# Side-chain swaps in a minibinder against a DUF3224 protein

The surface covered by the binder was mostly β-strand, with a few adjoining loops, and it mixed aromatic, aliphatic and small polar side chains. It belonged to the target, a DUF3224 domain-containing protein from a Chloroflexota bacterium. All structures here were computed, and each change in binding reflects how a structure prediction model scored that variant's interface, with nothing measured.

Target sequence: MTTRATGSFEIDTWDPETIIEADGWQLGRVRLTKRFQGDLEASGVVEMLSAVIDGTPTAYVAIERIEGRLAGKEGALLVQHAAPSGNVPIRLSIVAGSGRRAWAGISGEFSIDVAPDGSHSYTIDYTLADSNIGEA

Starting binder, 82 residues: SKKEKIRRMLDNLYEMIEDEREESEAAEKAADYFEELIDEIEERFEDAGDDDELLDAVIESLETAAKFLKHFMESMMGPKKR

This is the structural model for those sequences.
């Protein structure tokens, strides 16, 4: 049932912006883009919001839009990046219902790592409903 | 001492940031972004002198910043194994 996809990615752009500075808070946004290779051949656009509290970087969240090919099938989806408080590891979850085209009905989780050669790698553990693509 | 602990915490954070500084322009910009955030905490450390309460606050800020950077790495780049 669960399928695993793996590969590498690069971060292409990093575009930060300060939204608000008030009350000792610095609320920022970073838009960054990625390019995925391997089982996922796609581009990603991440919209990250961050909070710096009294000069201390403290929290962030993000939504990432990914579009391209996964195991040869074309589609799009959204990933939620949730950075919980404390020491709980972050989760990179496919947003429920966000799969499009061949990825309609997809659910799953991403994880990312740094390979021994220094490259960024990803693993997607996903399930995909029977084909929703018409024969056309 | 607290100052030695703070120095080690700062060095560890800067090293984590440098480990992500790759040959791409985007990675360098990201590293510069995080360095600027940590530099502000380092200034508070330098301004604290021997004030024990200020040094405790710097430690707390560095612990919070470390969690932030760790989550970002887990989310965007990948954590390094220790």
């Amino acid at each position: 049932m669960t399928t695993r996809a793996t590969g590498s990615f690069e971060i292409d752009t990093w575009d930060p912006e300060t939204i608000i500075e008030a009350d000792g808070w610095q609320l920022g946004r970073v838009r960054l883009t990625k390019r995925f290779q391997g089982d996922l051949e796609a581009s990603g656009v991440v919209e990250m919001l961050s909070a710096v509290i009294d000069g201390t970087p403290t929290a962030y969240v993000a939504i990432e839009r990914i579009e391209g090919r996964l195991a040869g099938k074309e589609g799009a989806l959204l990933v939620q990046h949730a950075a919980p408080s404390g020491n709980v590891p972050i989760r990179l979850s496919i947003v429920a219902g966000s799969g499009r085209r061949a990825w309609a009905g997809i659910s799953g989780e991403f994880s990312i790592d740094v390979a021994p050669d220094g490259s960024h790698s990803y693993t997607i553990d996903y399930t995909l409903a029977d084909s929703n693509i018409g024969e056309a | 001492s607290k100052k030695e602990k703070i120095r080690r915490m700062l060095d560890n954070l800067y090293e984590m940031i440098e480990d992500e500084r790759e040959e791409s322009e985007a990675a360098e910009k990201a590293a510069d972004y995080f360095e600027e955030l940590i530099d502000e905490i380092e200034e508070r450390f330098e301004d604290a002198g021997d004030d024990d309460e200020l040094l405790d606050a710097v430690i707390e800020s560095l612990e919070t910043a470390a969690k932030f950077l760790k989550h970002f790495m887990e989310s965007m780049m990948g954590p390094k194994k220790r």

The binder's second helix lay along target Ile11 to Pro16 and reached target Thr56. Its third helix crossed target Thr56 to Tyr60 and ended in a loop near target His120. Each step altered the working design, meaning the best binder so far. Residues belong to the binder unless marked as the target's.

## Step 1: Ala30Tyr, Ala65Tyr, Lys80Ile

Ala30Tyr, Ala65Tyr and Lys80Ile together were inferior to the start by the score. The alanines had rested on target Trp14 and Pro57, while Lys80 had no steady partner. The variant could not be placed reliably, perhaps because tyrosine overfilled the alanine sites.

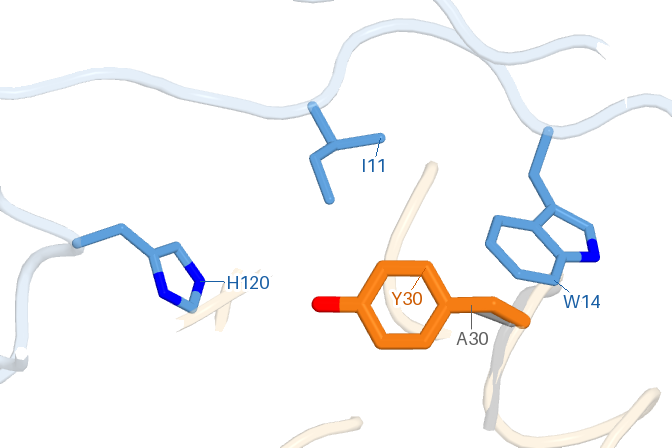
Ala30Tyr is shown with target Ile11, Trp14 and His120, with the old side chain gray, the new one orange and target residues blue. The close-ups each come from a single predicted structure, whose polar contacts are dashed; only those that persist from model to model count as bonds in the text.

## Step 2: His71Asn

His71Asn scored about level with the start, which remained the working design. This third-helix position kept its backbone hydrogen bond to target Tyr60 but lost a bond to the backbone of target Val88, which therefore seemed dispensable.

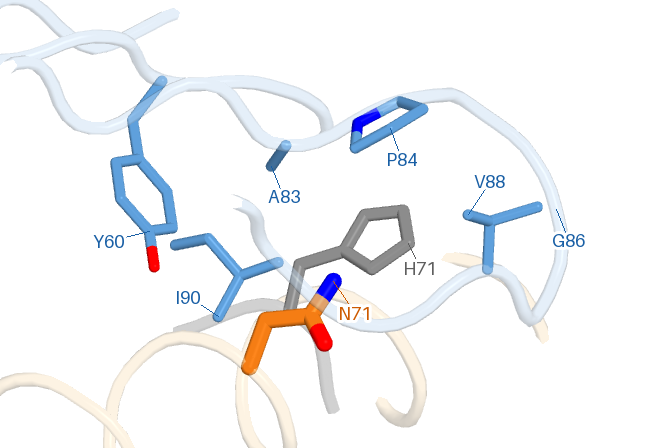
His71Asn is shown with target Tyr60, Ala83, Pro84 and Val88.

## Step 3: Phe72Met

Phe72Met was far superior by the score and became the working design. Methionine, in the third helix, met the same target residues as phenylalanine: Trp14, Met48 and Tyr60. A flexible chain may have fitted among them more easily than a rigid ring. Nearby, His71 gained packing against target Tyr60 and Pro84, and Glu74 against target His120, although Met77 lost its backbone bond to that histidine.

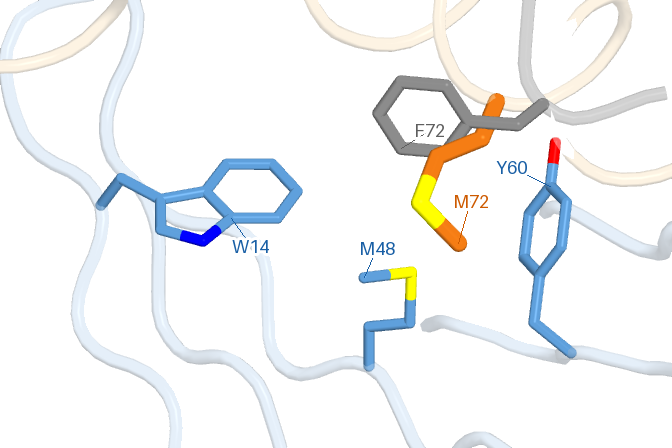
Phe72Met is shown with target Trp14, Met48 and Tyr60.

## Step 4: Ala26Leu, Phe34Met, Ser61Tyr

The score rated Ala26Leu, Phe34Met and Ser61Tyr far inferior to the working design. Ala26 had lain against target Ile11 to Thr13, Phe34 had touched target Trp14, and Ser61 had hydrogen-bonded to target Thr56. No dependable pose emerged, so crowding at the small residues was only a possibility.

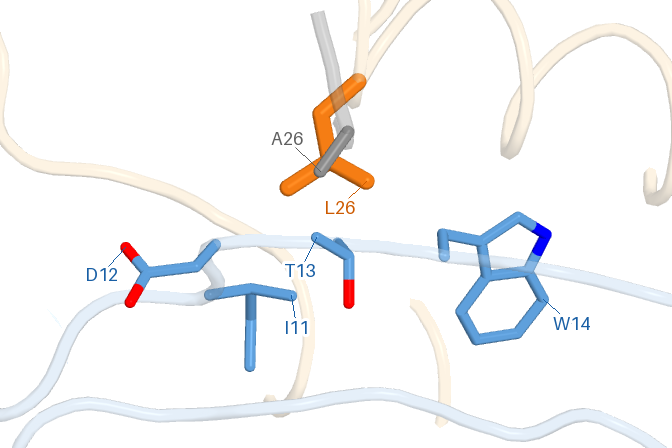
Ala26Leu is shown with target Ile11, Asp12, Thr13 and Trp14.

## Step 5: Lys29Met, Thr64Tyr, Met72Gly

Lys29Met, Thr64Tyr and Met72Gly also proved far inferior, and the binder's position became uncertain. Lys29 had leaned on target Trp14, and Thr64 on target Thr56 and Thr58. Glycine removed the side chain that had served position 72 well and may also have loosened the helix.

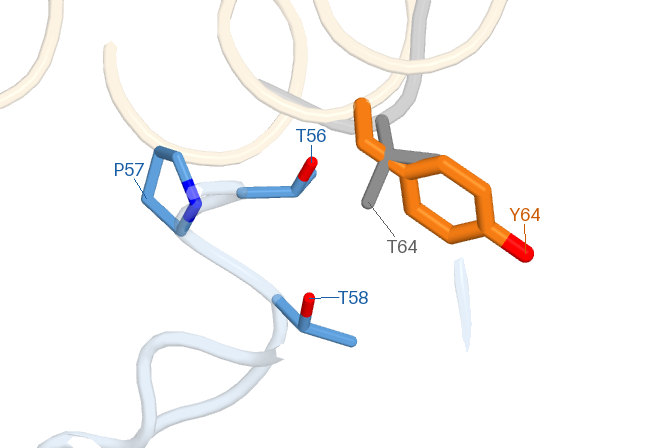
Thr64Tyr is shown with target Thr56, Pro57 and Thr58.

## Step 6: Ala26His, Phe68Ile, Met72Tyr

With Ala26His, Phe68Ile and Met72Tyr, the design was far inferior by the score and had no trustworthy pose. The swaps removed the ring that had covered target Pro57 to Tyr60 and put rings at positions 26 and 72. Any of these could have spoiled the fit.

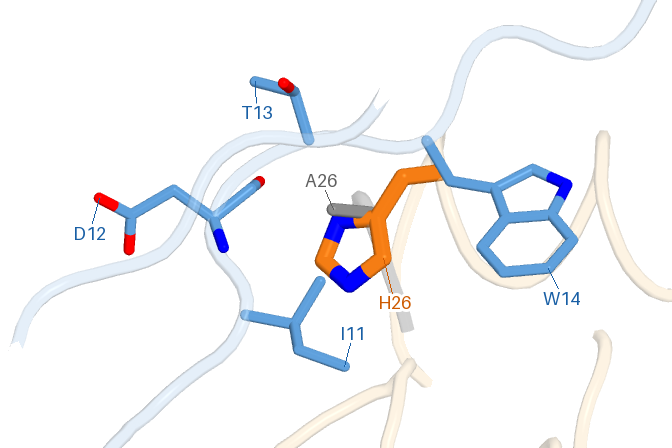
Ala26His is shown with target Ile11, Asp12, Thr13 and Trp14.

## Step 7: Ala30Leu, Glu40Asp, Met76Arg

Ala30Leu, Glu40Asp and Met76Arg gave a far inferior score, again without a settled pose. Glu40 had only grazed the target, but Met76 had nestled among target Leu32, Val46, Tyr60 and His81. A charge in that largely nonpolar site was one plausible cost, and added bulk beside target Trp14 another.

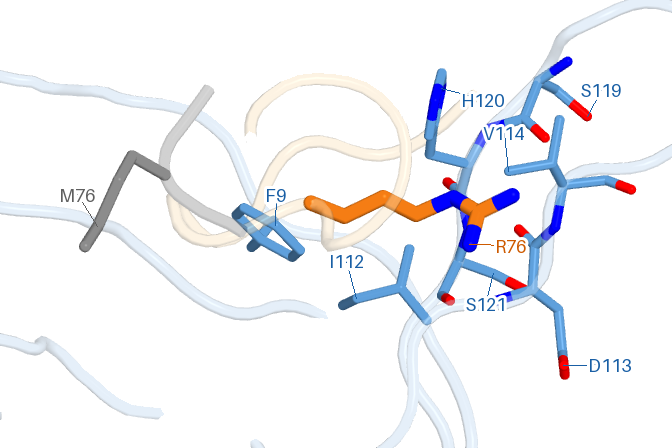
Met76Arg, laid onto the earlier design's pose, is shown with target Phe9, Ile112, Val114 and His120.

## Step 8: His71Met, Met77Gly, Gly78Trp

His71Met, Met77Gly and Gly78Trp came out far inferior. Met71 lost the backbone bond to target Tyr60 and merely brushed the surface. In the loop, Gly77 gave up packing on target Ile11 and Trp14. A new backbone bond from Trp78 to target His120 apparently did not compensate.

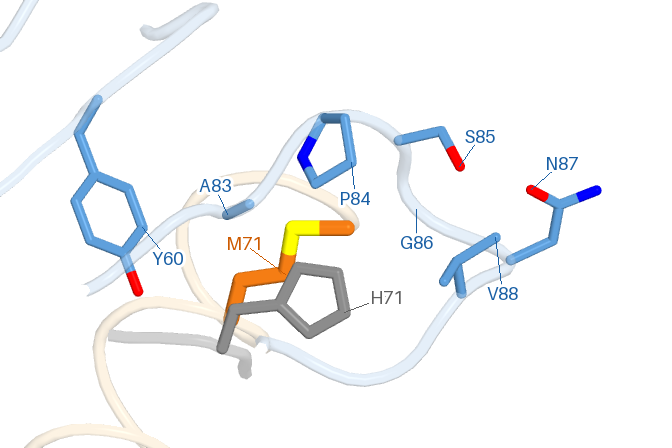
His71Met is shown with target Tyr60, Ala83, Pro84 and Val88.

## Step 9: Ala26Leu, Phe68Val, Lys80Gln

By the score, Ala26Leu, Phe68Val and Lys80Gln were far inferior. Val68 still met target Pro57 and Thr58 but no longer reached target Ala59 or Tyr60, and Gln80 had no steady partner. Leu26 extended to target Trp14 while Lys29 and Met72 left it, suggesting a shifted helix pair.

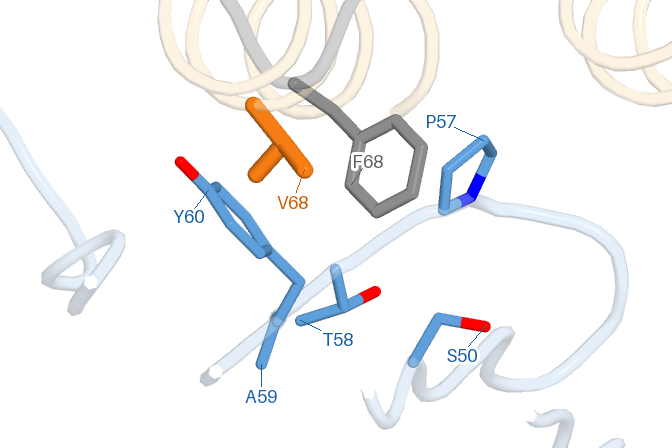
Phe68Val is shown with target Ser50 and Pro57 to Tyr60.

## Step 10: Lys29Arg, Glu74Tyr, Gly78Met

Lys29Arg, Glu74Tyr and Gly78Met left the score essentially unchanged and were not kept. Arg29 added a salt bridge to target Asp15 and a bond to the backbone of target Trp14. Tyr74 retained glutamate's partners, target Ile90, Val114 and His120, and Met78 reached target Glu10. These extra contacts brought no clear predicted gain.

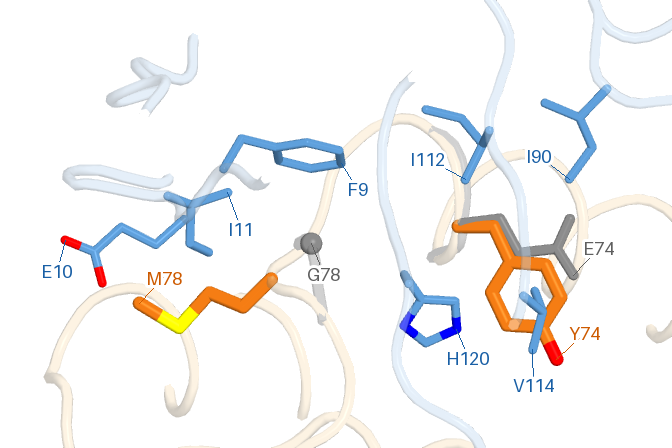
Glu74Tyr and Gly78Met are shown with target Phe9, Glu10, Ile90, Val114 and His120.

## Step 11: Ala30Ile, Ser75Trp, Met76Tyr

The enlargements Ala30Ile, Ser75Trp and Met76Tyr were far inferior by the score. Each found new partners, with Trp75 reaching target Leu92 and Ile112. However, Ser75's hydrogen bonds to target Lys34 and Tyr60 vanished, as did Tyr33's to target Ser50 and His71's to target Tyr60. The bulk may have pushed the helices out of place.

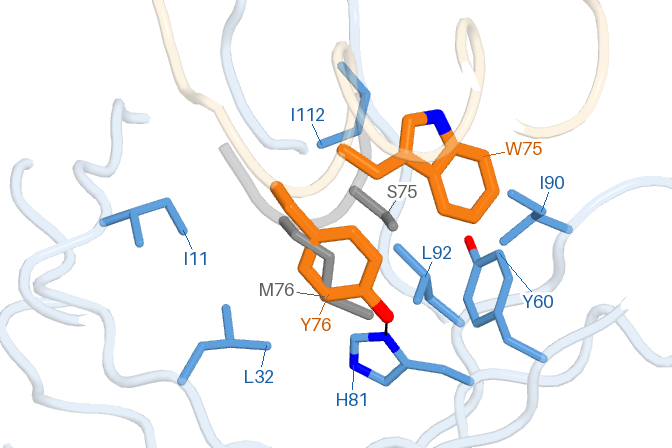
Met76Tyr and Ser75Trp are shown with target Leu32, Tyr60, His81, Ile90, Leu92 and Ile112.

## Step 12: Tyr33Ala, His71Asn, Lys80Asn

Tyr33Ala, His71Asn and Lys80Asn made an inferior variant. Ala33, in the second helix, lost the tyrosine's packing on target Trp14, Pro16 and Val30 and its bond to target Ser50. Asn71 kept its backbone bond, and Asn80 touched target His120. Since His71Asn had been neutral in the starting design, the missing ring was the likeliest cause.

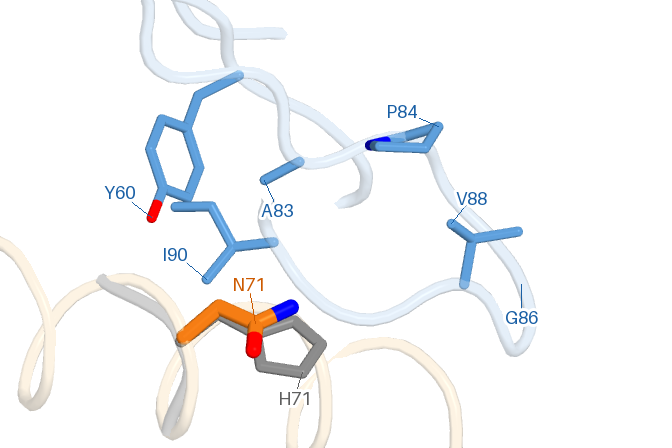
His71Asn is shown with target Tyr60, Pro84, Val88 and Ile90.

## Step 13: Ala26Leu, Arg44Lys, Ser61Asn

The score placed Ala26Leu, Arg44Lys and Ser61Asn far below the working design. Lys44 kept a bond to the backbone of target Asp54 but lost the one to target Thr56, which Asn61 still engaged. Leu26 again reached target Trp14. These modest changes did not readily explain so large a drop.

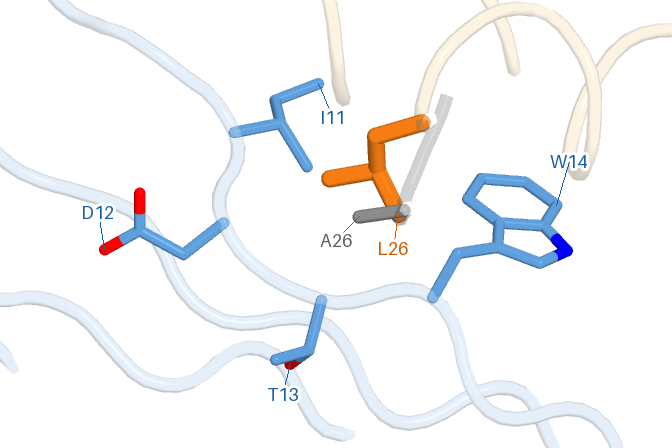
Ala26Leu is shown with target Ile11, Asp12, Thr13 and Trp14.

## Step 14: Lys29Trp, Ser61Tyr, His71Phe

Lys29Trp, Ser61Tyr and His71Phe yielded a far inferior design that could not be positioned with confidence. The original residues had met target Trp14, Thr56 and Tyr60, respectively. Larger aromatic groups may not have fitted, though no single swap could be blamed.

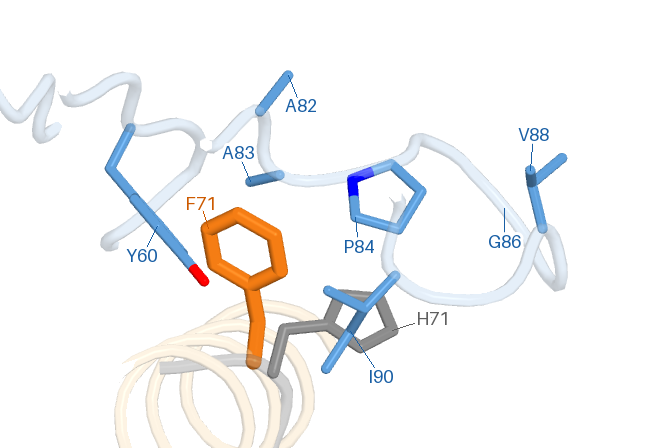
His71Phe, laid onto the earlier design's pose, is shown with target Tyr60, Ala83, Pro84 and Ile90.

## Step 15: Tyr33Trp, Met72Ile, Glu74Ala

Tyr33Trp, Met72Ile and Glu74Ala were superior by the score, and all were carried into the working design. Trp33 covered target Trp14, Pro16 and Val30, and it packed on target Ser50 where tyrosine had hydrogen-bonded. Ile72 kept methionine's partners, while Ala74 made only glancing contact. His71 gained bonds to target Tyr60 and Ser85, and Arg44 lost its bond to target Asp54.

A broader ring may have helped, as might removing a charge beside target Ile90 and Val114, but the effects were not separated.

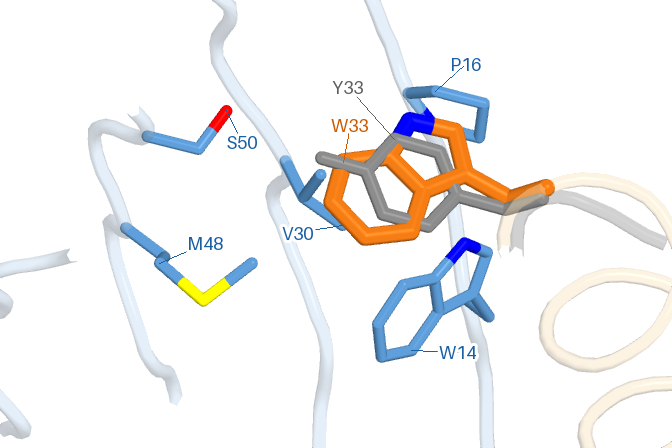
Tyr33Trp is shown with target Trp14, Pro16, Val30, Met48 and Ser50.

## Step 16: Phe34Ile, Arg44Lys, Lys81Arg

Against the new working design, Phe34Ile, Arg44Lys and Lys81Arg scored as inferior. Lys44 bonded to both target Asp54 and Thr56, and Arg81 only skimmed target Ser119. Ile34 no longer touched target Trp14, which was the most visible loss and a possible cause.

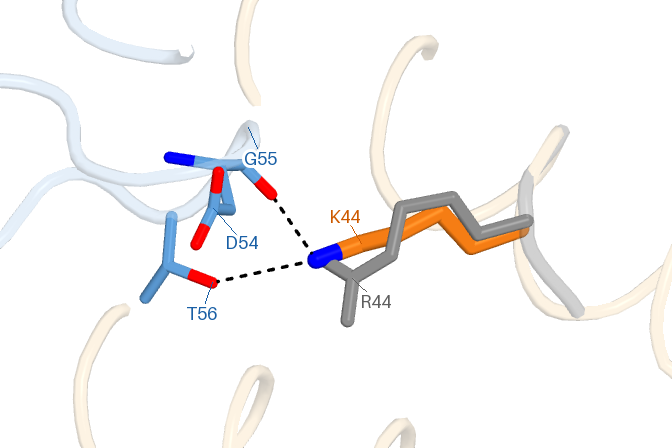
Arg44Lys is shown with target Asp54, Gly55 and Thr56.

## Step 17: Ala30Leu, Phe68Leu, Met76Gln

Ala30Leu, Phe68Leu and Met76Gln were far inferior by the score. Both leucines kept their predecessors' partners, but Trp33 left target Val30 and Ser50, and Phe34 left target Trp14. Gln76 traded much of methionine's packing for hydrogen bonds to target Lys34, Tyr60 and His81, possibly a poor exchange in a sheltered site.

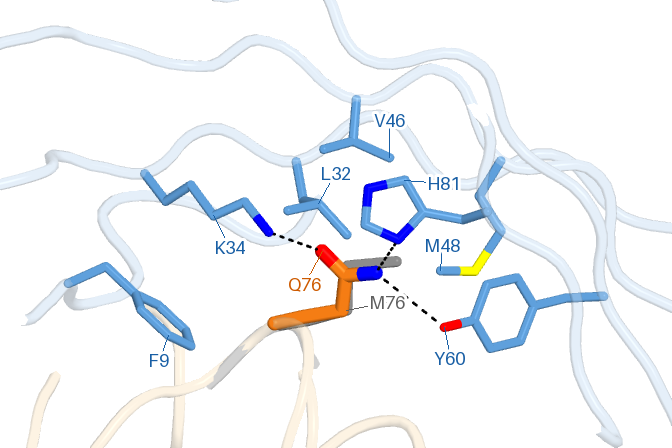
Met76Gln is shown with target Leu32, Lys34, Val46, Tyr60 and His81.

## Step 18: Phe68Trp, Met73Gln, Pro79Arg

A far inferior score followed Phe68Trp, Met73Gln and Pro79Arg. Trp68 added target Ser50 to its contacts and Gln73 reached target Ile11, but Arg79 lost proline's packing on target His120. Thr64 slid from target Thr56 and Thr58 to target Pro57, hinting that the larger ring had displaced the helix.

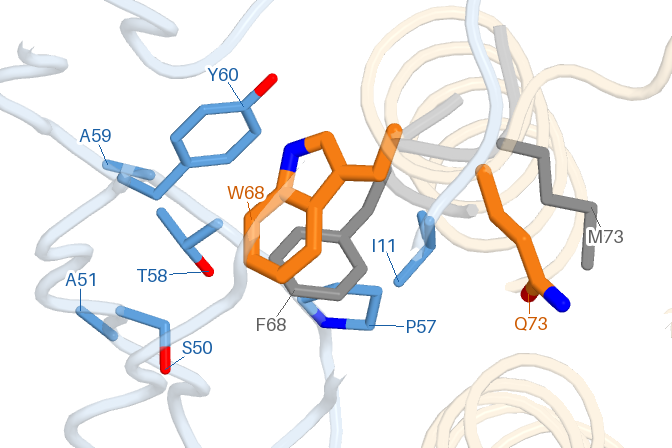
Phe68Trp and Met73Gln are shown with target Ile11, Ser50 and Pro57 to Tyr60.

## Step 19: Arg44Leu, Thr64Ala, Ala65Gln

Arg44Leu, Thr64Ala and Ala65Gln ranked far inferior and left the binding mode unresolved. All three original residues had met target Thr56 to Thr58. Leucine could not supply arginine's hydrogen bond, alanine offered less packing than threonine, and glutamine may have crowded target Pro57.

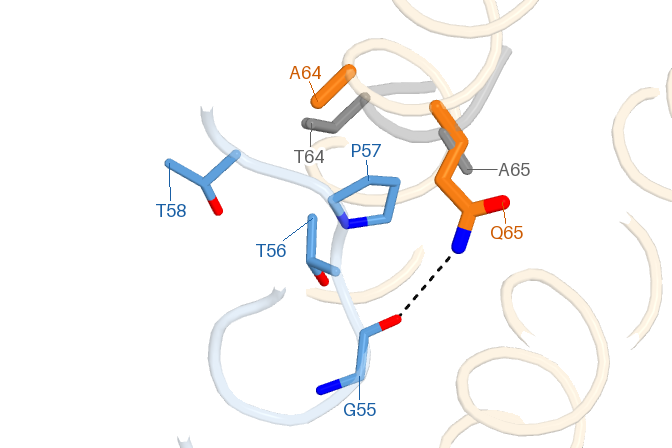
Thr64Ala and Ala65Gln are shown with target Gly55 to Thr58.

## The final design: Tyr33Trp, Phe72Ile, Glu74Ala

The best design was the one from step 15. It was far superior to the start by the score, and its interface was predicted with confidence.

Final binder: SKKEKIRRMLDNLYEMIEDEREESEAAEKAADWFEELIDEIEERFEDAGDDDELLDAVIESLETAAKFLKHIMASMMGPKKR

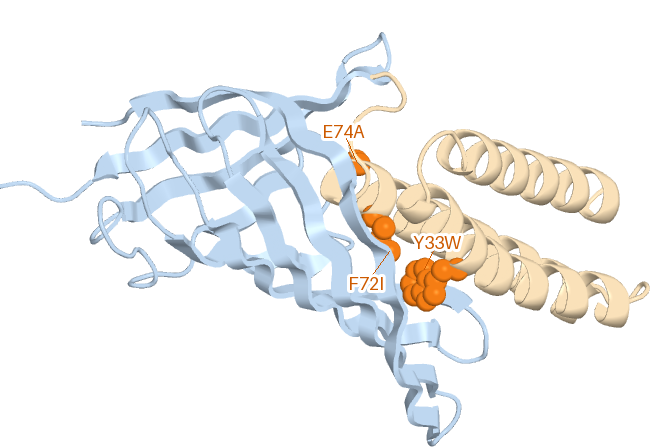
The whole final complex is shown with the target pale blue, the binder pale orange and side chains that differ from the start as orange spheres.

## What the target wanted from a binder

The predictions favored an aliphatic side chain at binder position 72, among target Trp14, Met48 and Tyr60. Methionine gave the only gain traced to a single swap, and isoleucine served in the best design. The remaining preferences were less certain because they came largely from combined swaps.

Around target Trp14, the favored designs had a large aromatic at 33, phenylalanine at 34 and alanines at 26 and 30. Along target Thr56 to Tyr60, they retained hydrogen bonding from Arg44 and Ser61, close packing from Thr64 and Ala65, and the ring of Phe68. Beside target Tyr60, they had histidine or asparagine at 71, serine at 75 and methionine at 76. Positions 29, 74 and 78 appeared more tolerant.

The predictions argued against enlarging positions 26, 30, 61, 65 or 75, removing the rings at 33 or 34, or replacing Phe68 or Met76 with any residue tried. Added contacts often brought no predicted benefit, particularly when existing ones were lost in exchange.